The nanobody in this story covers a patch of 7-cyano-7-deazaguanine synthase from Actinomycetota made up of an exposed strand, a neighboring loop and the start of a helix. The surface mixes greasy side chains, charged groups and backbone available for hydrogen bonding. All structures and binding effects here are predictions from computer-built interfaces, not measurements.

The target: MTGWVAGTAPNPDLRSSTGGAHCLLLSGGLDSATLAAWIMTHHPEEPVRAYTFLYGQKHAVELEAAQAVAGAYHMDHHVVELTPICGSALTDDRRPLPEGRDLASVSGVAPSYVPARNLLFLAQMASIQDALGPAVLWLGVHHDDHTGYPDCRPEFVEAADQAVRLGTQYGLRVAAPFVHWSKADIVRWGREHGVPYDLTHSCYQGRRPACGVCDTCQARLQAFAAAGAVDPIPYEDGSAEQTPVRSTLGGTRT

The starting nanobody: DVQLVESGGGLVNPGGSLRLSCAASGRSVSNNLNGWFRQAPGKEREFVVAIFRLGNTLDAVSLEGRFTISRDNAKNTVYLQINSLRPEDTAVYYCASKYVDTNVVPFNPFKFDYWGQGTLVTVSS

Computed backbone of the complex, before any changes:
């Protein structure tokens, strides 16, 4: 194995197979937008289908961001409706959305975890695509999610790739190039490759401007800071929480 | 022929509530993507909320959850519940639908196949 595509062994036939398609799981967030650029960089002449899943989320902002990213890369964009998934703060009105850094407070599973979500998405993409022809199904999972999200772990990606390959007539594959990357590594690579991060959305509360306090906003802000970059999306007046000049040294109140 | 007829518009006080109805004929609402849009004077028509075939709903987050879509398959009718009305909610409200034959659909808020004629909601200032 000589490749850097995490979670699966490199397959020269996949990279040089111009007859295959690419199925992008596109949520409109940081990771999936960077994955779009990754696919376009490494497979510039091969067709890409972008899929955004409805699984119980409430706000259109995710879909709008996904459409904008797909448009920037000229990808065919499809919405796939699933029955709403229970058991997550993202899909259940009675569960509070996570705020701050709460990744260690649940028994190894984040409150924002949606039960088996990536497994359901892969199965649905595989079913759709196995009627059409050979393809690679791409996930934007990364290292920082491994603890709180069982369906983001390298062993999950490897098992899923095996199941998809054996269970489809075209021997479809699963690839997750960022599975061993930090979110900061993703930001660094994406900035070098011109990813339009201003089109993306991460806020679990669905706010535009983004709330700046939910787990996803915090992770995104920290990733940009660690990458030495400024996040181009607007945030709510979170500068007020930096305004005690004694604690942040640069915040201004506006 | 699919026809959508909105009703329930009118004059309301700020803070009030209103339920709009969209009676469909010619096709069942249960197998459609159904949506509500609005157009204030001098502005472009904007997305409010949609309900998909399997019951997923998506709203415009700027409306702060004040707008709720529902569907009554027995009456072949789609509803928009508007709460905590504000003067800026004054607009003509349009019902729209798109037939979907699978759970995989291109989504575009302005690409619905059928549109009603609209019902005016006025929130006093």
């Amino acid at each position: 194995m000589t490749g850097w595509v995490a979670g699966t062994a490199p397959n020269p036939d996949l990279r040089s197979s111009t007859g295959g398609a690419h199925c992008l799981l596109l949520s409109g967030g940081l990771d999936s937008a960077t994955l779009a650029a990754w696919i376009m960089t490494h497979h510039p002449e091969e067709p890409v289908r972008a899929y955004t899943f409805l699984y119980g989320q409430k706000h259109a902002v995710e879909l709008e961001a996904a459409q904008a990213v797909a448009g920037a890369y000229h990808m065919d964009h499809h919405v796939v409706e699933l029955t709403p998934i229970c058991g997550s703060a993202l899909t259940d009105d009675r569960r509070p959305l996570p705020e701050g850094r709460d990744l260690a407070s649940v028994s190894g599973v984040a409150p924002s975890y949606v039960p088996a979500r990536n497994l359901l998405f892969l199965a649905q993409m595989a079913s759709i695509q196995d009627a059409l022809g050979p393809a690679v199904l791409w996930l934007g999972v990364h290292h920082d999610d491994h603890t709180g999200y069982p369906d983001c772990r390298p062993e999950f990606v490897e098992a899923a790739d095996q199941a998809v390959r054996l269970g489809t007539q075209y021997g479809l594959r699963v690839a997750a190039p960022f599975v061993h990357w930090s979110k900061a590594d993703i930001v660094r690579w994406g900035r070098e490759h011109g990813v339009p991060y201003d089109l993306t959305h991460s806020c679990y509360q669905g706010r535009r401007p983004a709330c700046g306090v939910c787990d996803t906003c915090q992770a995104r802000l920290q990733a940009f800071a660690a990458a030495g970059a400024v996040d181009p999306i607007p945030y709510e007046d979170g500068s007020a929480e930096q305004t005690p000049v004694r604690s942040t040294l640069g915040g201004t109140r506006t | 022929d699919v026809q959508l007829v909105e009703s329930g518009g009118g004059l309301v006080n700020p803070g009030g509530s209103l339920r709009l109805s969209c009676a469909a004929s010619g096709r069942s609402v249960s197998n459609n993507l159904n949506g509500w849009f609005r157009q204030a004077p001098g502005k472009e028509r904007e997305f409010v909320v949609a309900i998909f075939r399997l019951g997923n709903t998506l709203d415009a987050v700027s409306l702060e959850g004040r707008f709720t879509i529902s569907r009554d398959n027995a009456k072949n009718t789609v509803y928009l519940q508007i709460n905590s009305l504000r003067p800026e909610d004054t607009a003509v409200y349009y019902c729209a639908s798109k037939y979907v034959d699978t759970n995989v659909v291109p989504f575009n808020p302005f690409k619905f196949d059928y549109w009603g004629q609209g019902t005016l909601v006025t929130v006093s200032s």

Numbering is sequential along each chain rather than following an antibody scheme. Every design mutates the nanobody and is compared with the current lead, initially the starting sequence.

## Design 1

Q: What comes of changing phenylalanine 52 to tyrosine in the CDR2 loop?

A: The mutation is predicted to be harmful. Either ring rests against the target's Leu54 and Glu81, and binder Phe110 now reaches target Glu64. The contacts leave the setback unexplained, though partly burying a hydroxyl can be costly.

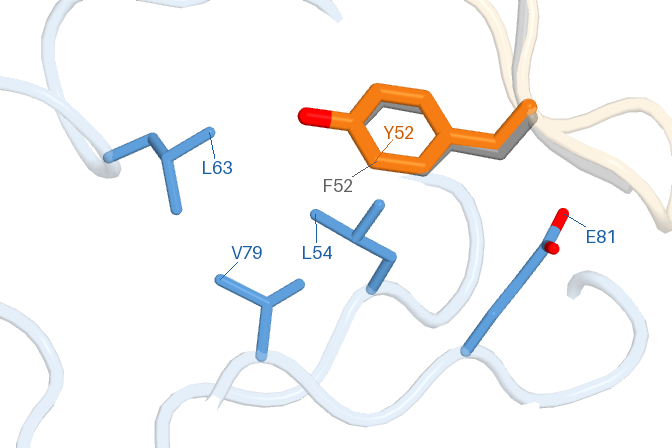
Phenylalanine 52 to tyrosine beside target Leu54, Leu63, Val79 and Glu81, with the old side chain gray, the new one orange and the target blue. Dashes in these pictures mark polar contacts in a single prediction; the description keeps to bonds found in a majority of the models.

## Design 2

Q: How about phenylalanine 52 to valine with aspartate 59 to serine, both in CDR2?

A: The modelled interface deteriorates. The smaller valine no longer reaches target Leu54. Serine keeps a backbone hydrogen bond to target Ala60 but loses aspartate's bonds to Lys58 and His59. Either mutation could be responsible.

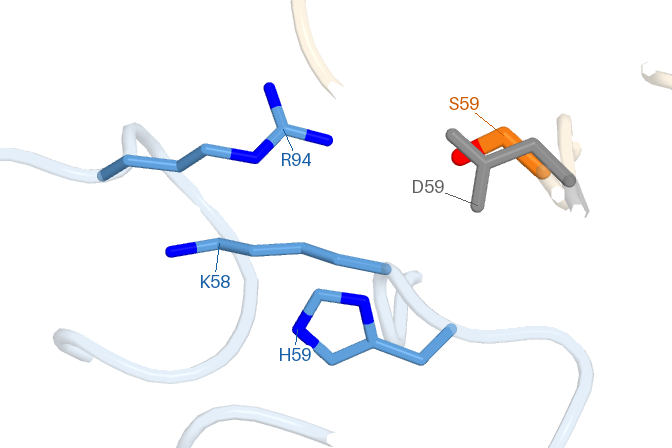
Aspartate 59 to serine, with target Lys58, His59 and Arg94.

## Design 3

Q: What happens on switching CDR2's leucine 54 to isoleucine?

A: The swap is predicted to be tolerated, without displacing the lead. Similarly sized and equally greasy, isoleucine preserves the backbone hydrogen bond to target Glu81 and the packing against Glu81 and Leu82.

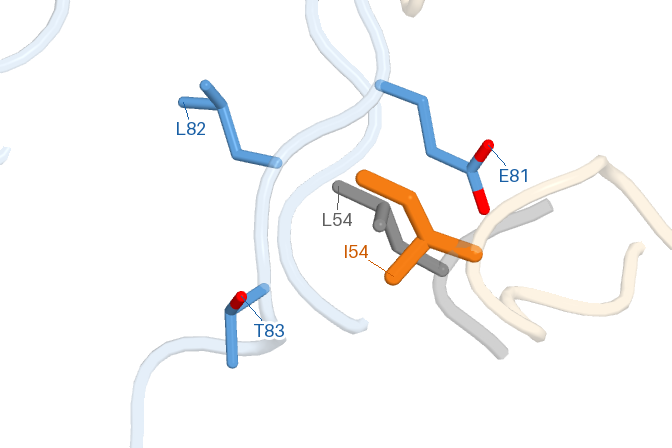
Leucine 54 to isoleucine, with target Glu81, Leu82 and Thr83.

## Design 4

Q: And leucine 54 to glutamine, together with aspartate 59 to glutamate?

A: This is expected to be a much weaker binder. Polar glutamine loses touch with target Leu82. Glutamate retains the backbone bonds but drops the hydrogen bond to target His59, perhaps because its extra carbon misplaces the acid group.

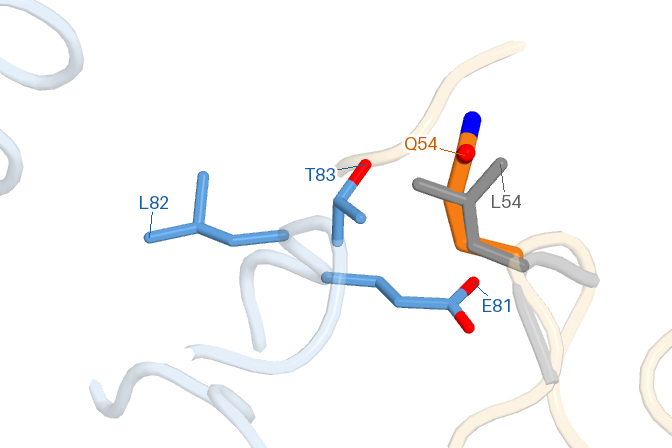
Leucine 54 to glutamine, with target Glu81, Leu82 and Thr83.

## Design 5

Q: What does serine 28 to proline do in CDR1?

A: It is predicted to be harmless, and the lead stays. Neither residue makes lasting contact with the target, and the loop apparently accommodates proline's rigid ring.

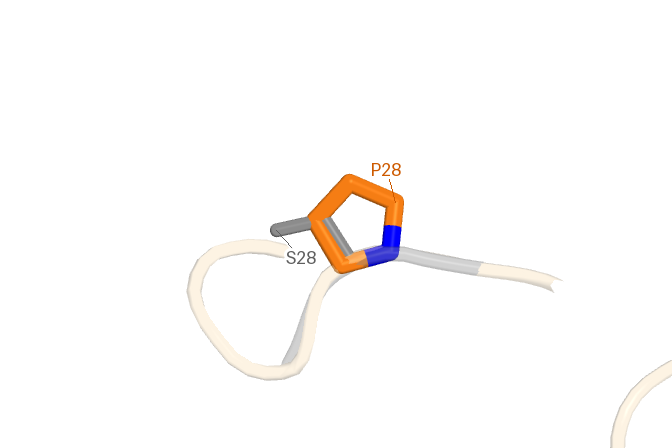
Serine 28 to proline, with no target residue near enough to show.

## Design 6

Q: How does leucine 54 to histidine fare?

A: The modelled interface deteriorates. The polar ring stays against target Glu81 but gives up Leu82, a loss that new contact between binder Pro109 and target Val79 seemingly cannot offset.

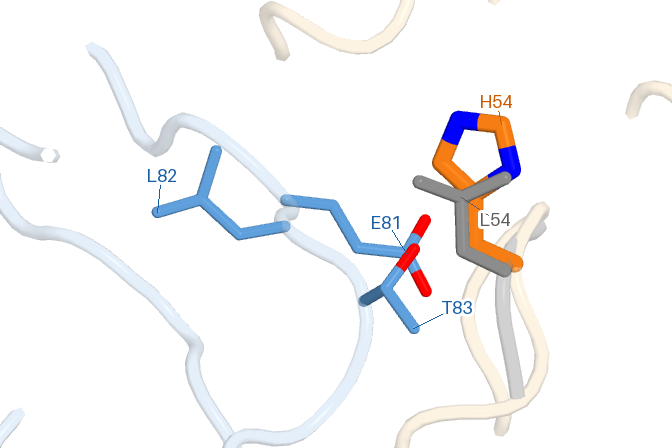
Leucine 54 to histidine, with target Glu81, Leu82 and Thr83.

## Design 7

Q: What about leucine 54 to arginine?

A: The mutation is predicted to be damaging. A positive charge looks attractive beside target Glu81, and arginine does add a hydrogen bond, though to that residue's backbone. Packing against target Leu82 disappears again, suggesting that this greasy contact matters more.

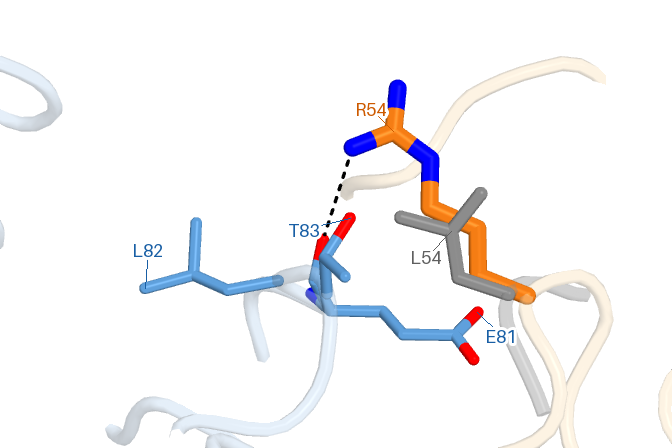
Leucine 54 to arginine, with target Glu81, Leu82 and Thr83.

## Design 8

Q: What follows from leucine 54 to tyrosine plus threonine 57 to arginine, also in CDR2?

A: The pair is predicted to be tolerated, leaving the lead in place. Tyrosine's broad ring maintains contact with target Glu81 and Leu82. Arginine, like threonine, only grazes target Gln57 and Lys58, while binder Asn103 stops packing against Glu81.

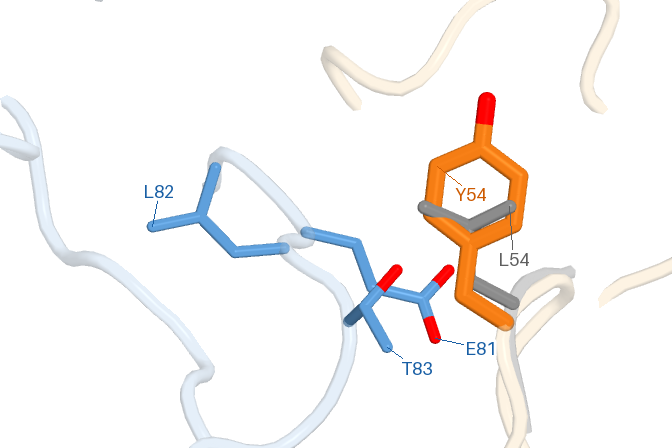
Leucine 54 to tyrosine, with target Glu81, Leu82 and Thr83.

## Design 9

Q: In CDR3, what is the effect of aspartate 101 to proline with phenylalanine 110 to leucine?

A: The modelled interface improves, and both mutations enter the current lead. Neither position touches the target consistently before or after, so contacts offer no explanation. Proline might stiffen the loop, but its effect cannot be separated from leucine's.

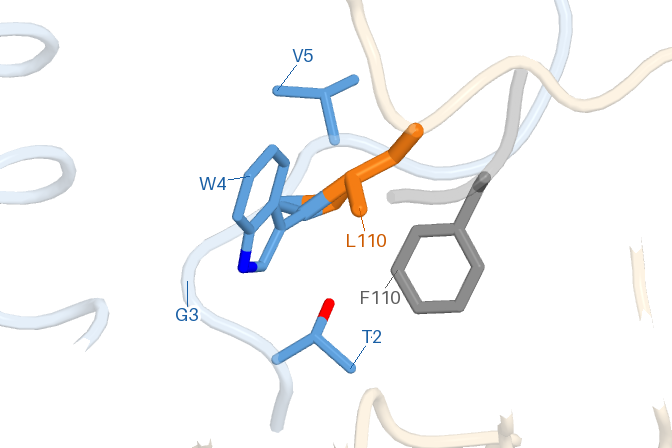
Phenylalanine 110 to leucine near target Thr2, Gly3, Trp4 and Val5, with the old binder overlaid on the new pose.

## Design 10

Q: What if CDR2's leucine 58 goes to glycine and CDR3's leucine 110 to arginine?

A: The combination is predicted to be harmful. Binder Leu58 nestles among target Leu54, Gln57, His59 and Ala60, whereas glycine merely brushes Ala60. The nanobody shifts, making some new contacts but breaking its Asp59's bonds to target Lys58 and His59. Arg110 finds no stable partner, so the missing leucine at 58 is the likelier, though unproven, cause.

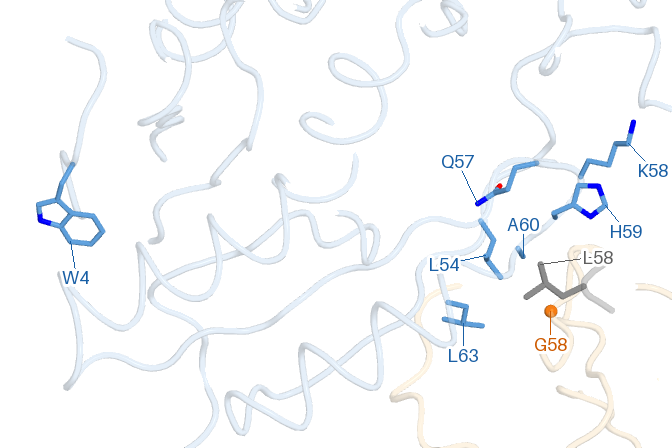
Leucine 58 to glycine, with target Trp4, Leu54, Gln57, Lys58, His59, Ala60 and Leu63.

## Design 11

Q: What does leucine 54 to glutamine do on its own?

A: A weaker binder is expected. The Glu81 contacts with the target survive, but the Leu82 packing goes. Glutamine therefore probably accounts for part of design 4's decline, although the lead has changed since then.

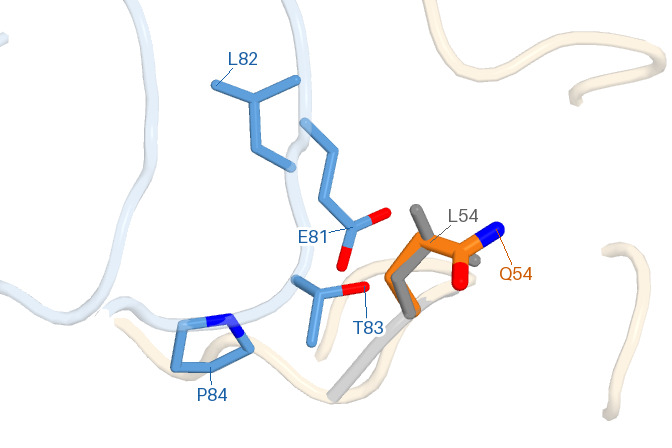
Leucine 54 to glutamine, with target Glu81, Leu82, Thr83 and Pro84.

## Design 12

Q: How does CDR3 respond to changing proline 109 to aspartate?

A: The mutation is predicted to be advantageous and is carried forward. Neither residue engages the target steadily, but the neighboring binder Leu110 now settles against target Val79. Removing proline's constraint may let the loop reposition.

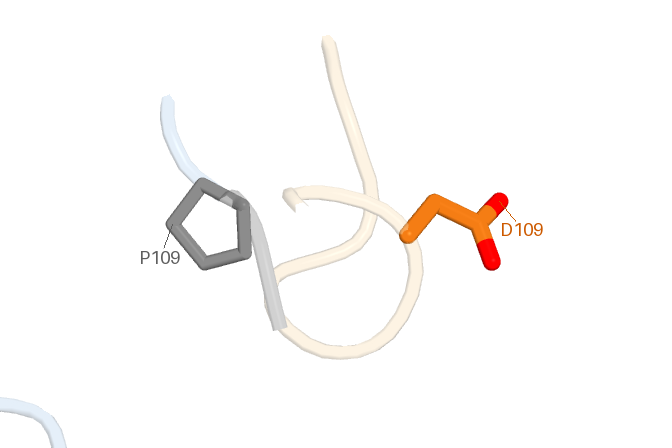
Proline 109 to aspartate, with the old binder overlaid on the new pose and no target residue near enough to show.

## Design 13

Q: What about asparagine 32 to serine in CDR1, alongside valine 100 to leucine in CDR3?

A: This is expected to be a stronger binder and becomes the current lead. Both positions lack persistent target contacts, so any effect is probably indirect. Binder Leu54 gains target Thr83, while binder Asn103 and Val104 let go of target Gln124 and His78, respectively. That trade does not clearly explain the gain.

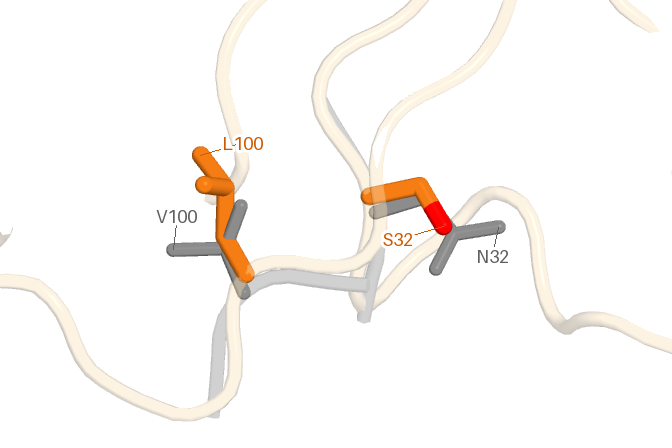
Asparagine 32 to serine and valine 100 to leucine, with no target residue near enough to show.

## Design 14

Q: What happens with asparagine 56 to valine in CDR2 and asparagine 103 to lysine in CDR3?

A: The modelled interface deteriorates sharply. Binder Asn56 hydrogen-bonds to target Glu81 and to the backbone of Tyr55, Gly56 and Leu82. Valine, lacking an amide, retains only the bond from its own backbone to Glu81. Lysine reaches target Gln124 but sacrifices Asn103's side-chain contacts with Glu81. The nanobody also shifts, and either mutation may contribute.

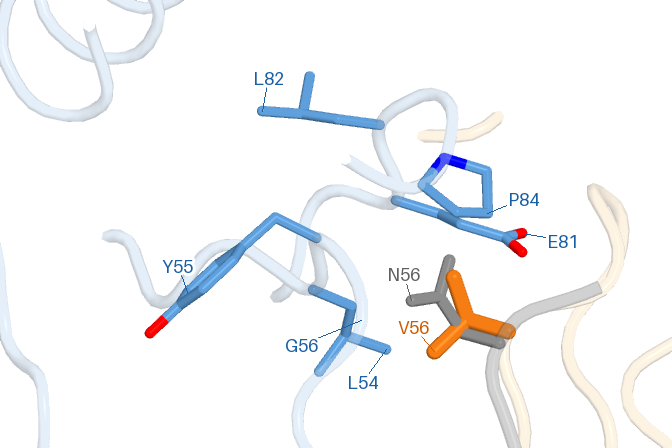
Asparagine 56 to valine, with target Leu54, Tyr55, Gly56, Glu81, Leu82 and Pro84.

## Design 15

Q: How about leucine 54 to tryptophan with CDR3's valine 105 to glutamate?

A: The pair is predicted to be very damaging. Tryptophan is hydrophobic yet misses target Leu82, and its bulk may be why binder Asn56 loses its bonds to target Tyr55 and Leu82. Glutamate keeps the backbone pairing with target Val79 but brings a charge beside that greasy residue. Their separate costs are unknown.

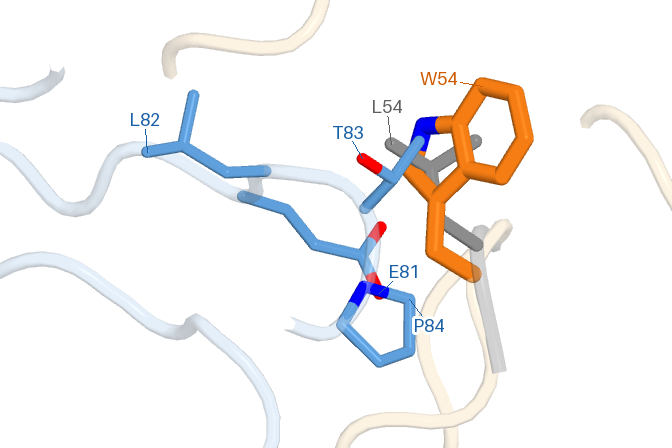
Leucine 54 to tryptophan, with target Glu81, Leu82, Thr83 and Pro84.

## Design 16

Q: What comes of leucine 33 to alanine in CDR1, plus asparagine 56 to glycine?

A: A far weaker binder is expected. Glycine abandons the asparagine's whole hydrogen-bond network and only skims target Glu81 and Pro84. Position 33 has no lasting target contact either way, though shrinking it could disturb the nanobody's own packing.

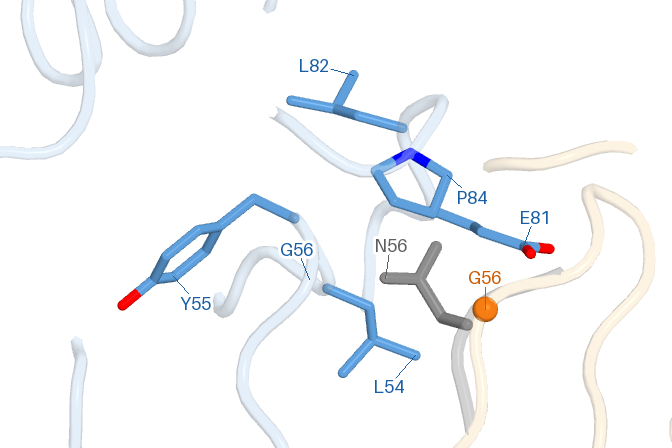
Asparagine 56 to glycine, with target Leu54, Tyr55, Gly56, Glu81, Leu82 and Pro84.

## What this target wants

Design 13 is the best overall, with a confidently modelled interface, and is expected to be a much stronger binder than the starting nanobody. It carries Ser32, Leu100, Pro101, Asp109 and Leu110.

Its sequence: DVQLVESGGGLVNPGGSLRLSCAASGRSVSNSLNGWFRQAPGKEREFVVAIFRLGNTLDAVSLEGRFTISRDNAKNTVYLQINSLRPEDTAVYYCASKYLPTNVVPFNDLKFDYWGQGTLVTVSS

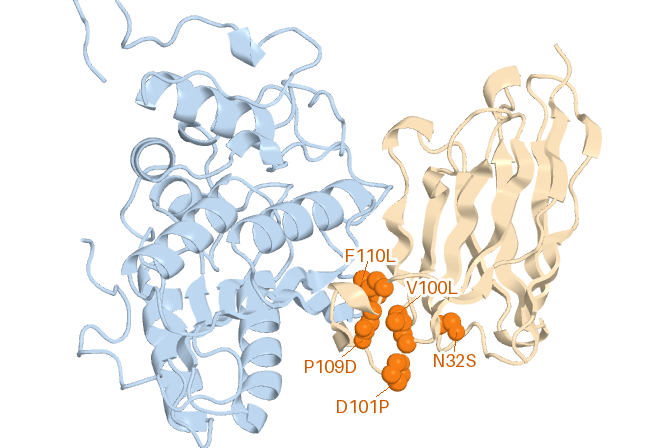
The final complex, with the target pale blue, the nanobody pale orange and the side chains that differ from the start as orange spheres.

The predictions favor holding target Glu81 from both CDR2 and CDR3, with CDR3 also pairing its backbone along the strand at Val79. On the binder, they favor phenylalanine at 52 and, at 54, a side chain that reaches target Leu82, such as leucine, isoleucine or apparently tyrosine. They also support keeping the hydrogen-bonding Asn56, Asp59 and Asn103 and the greasy Leu58 and Val105, although these are only ever changed alongside another mutation.

The models argue against glutamine, histidine or arginine at binder position 54, probably tryptophan too, and against stripping the side chains from 56 or 58. Every predicted gain comes from positions with no steady target contact at the time, mostly in CDR3, so the favored approach is to preserve the central contacts and adjust the loops around them.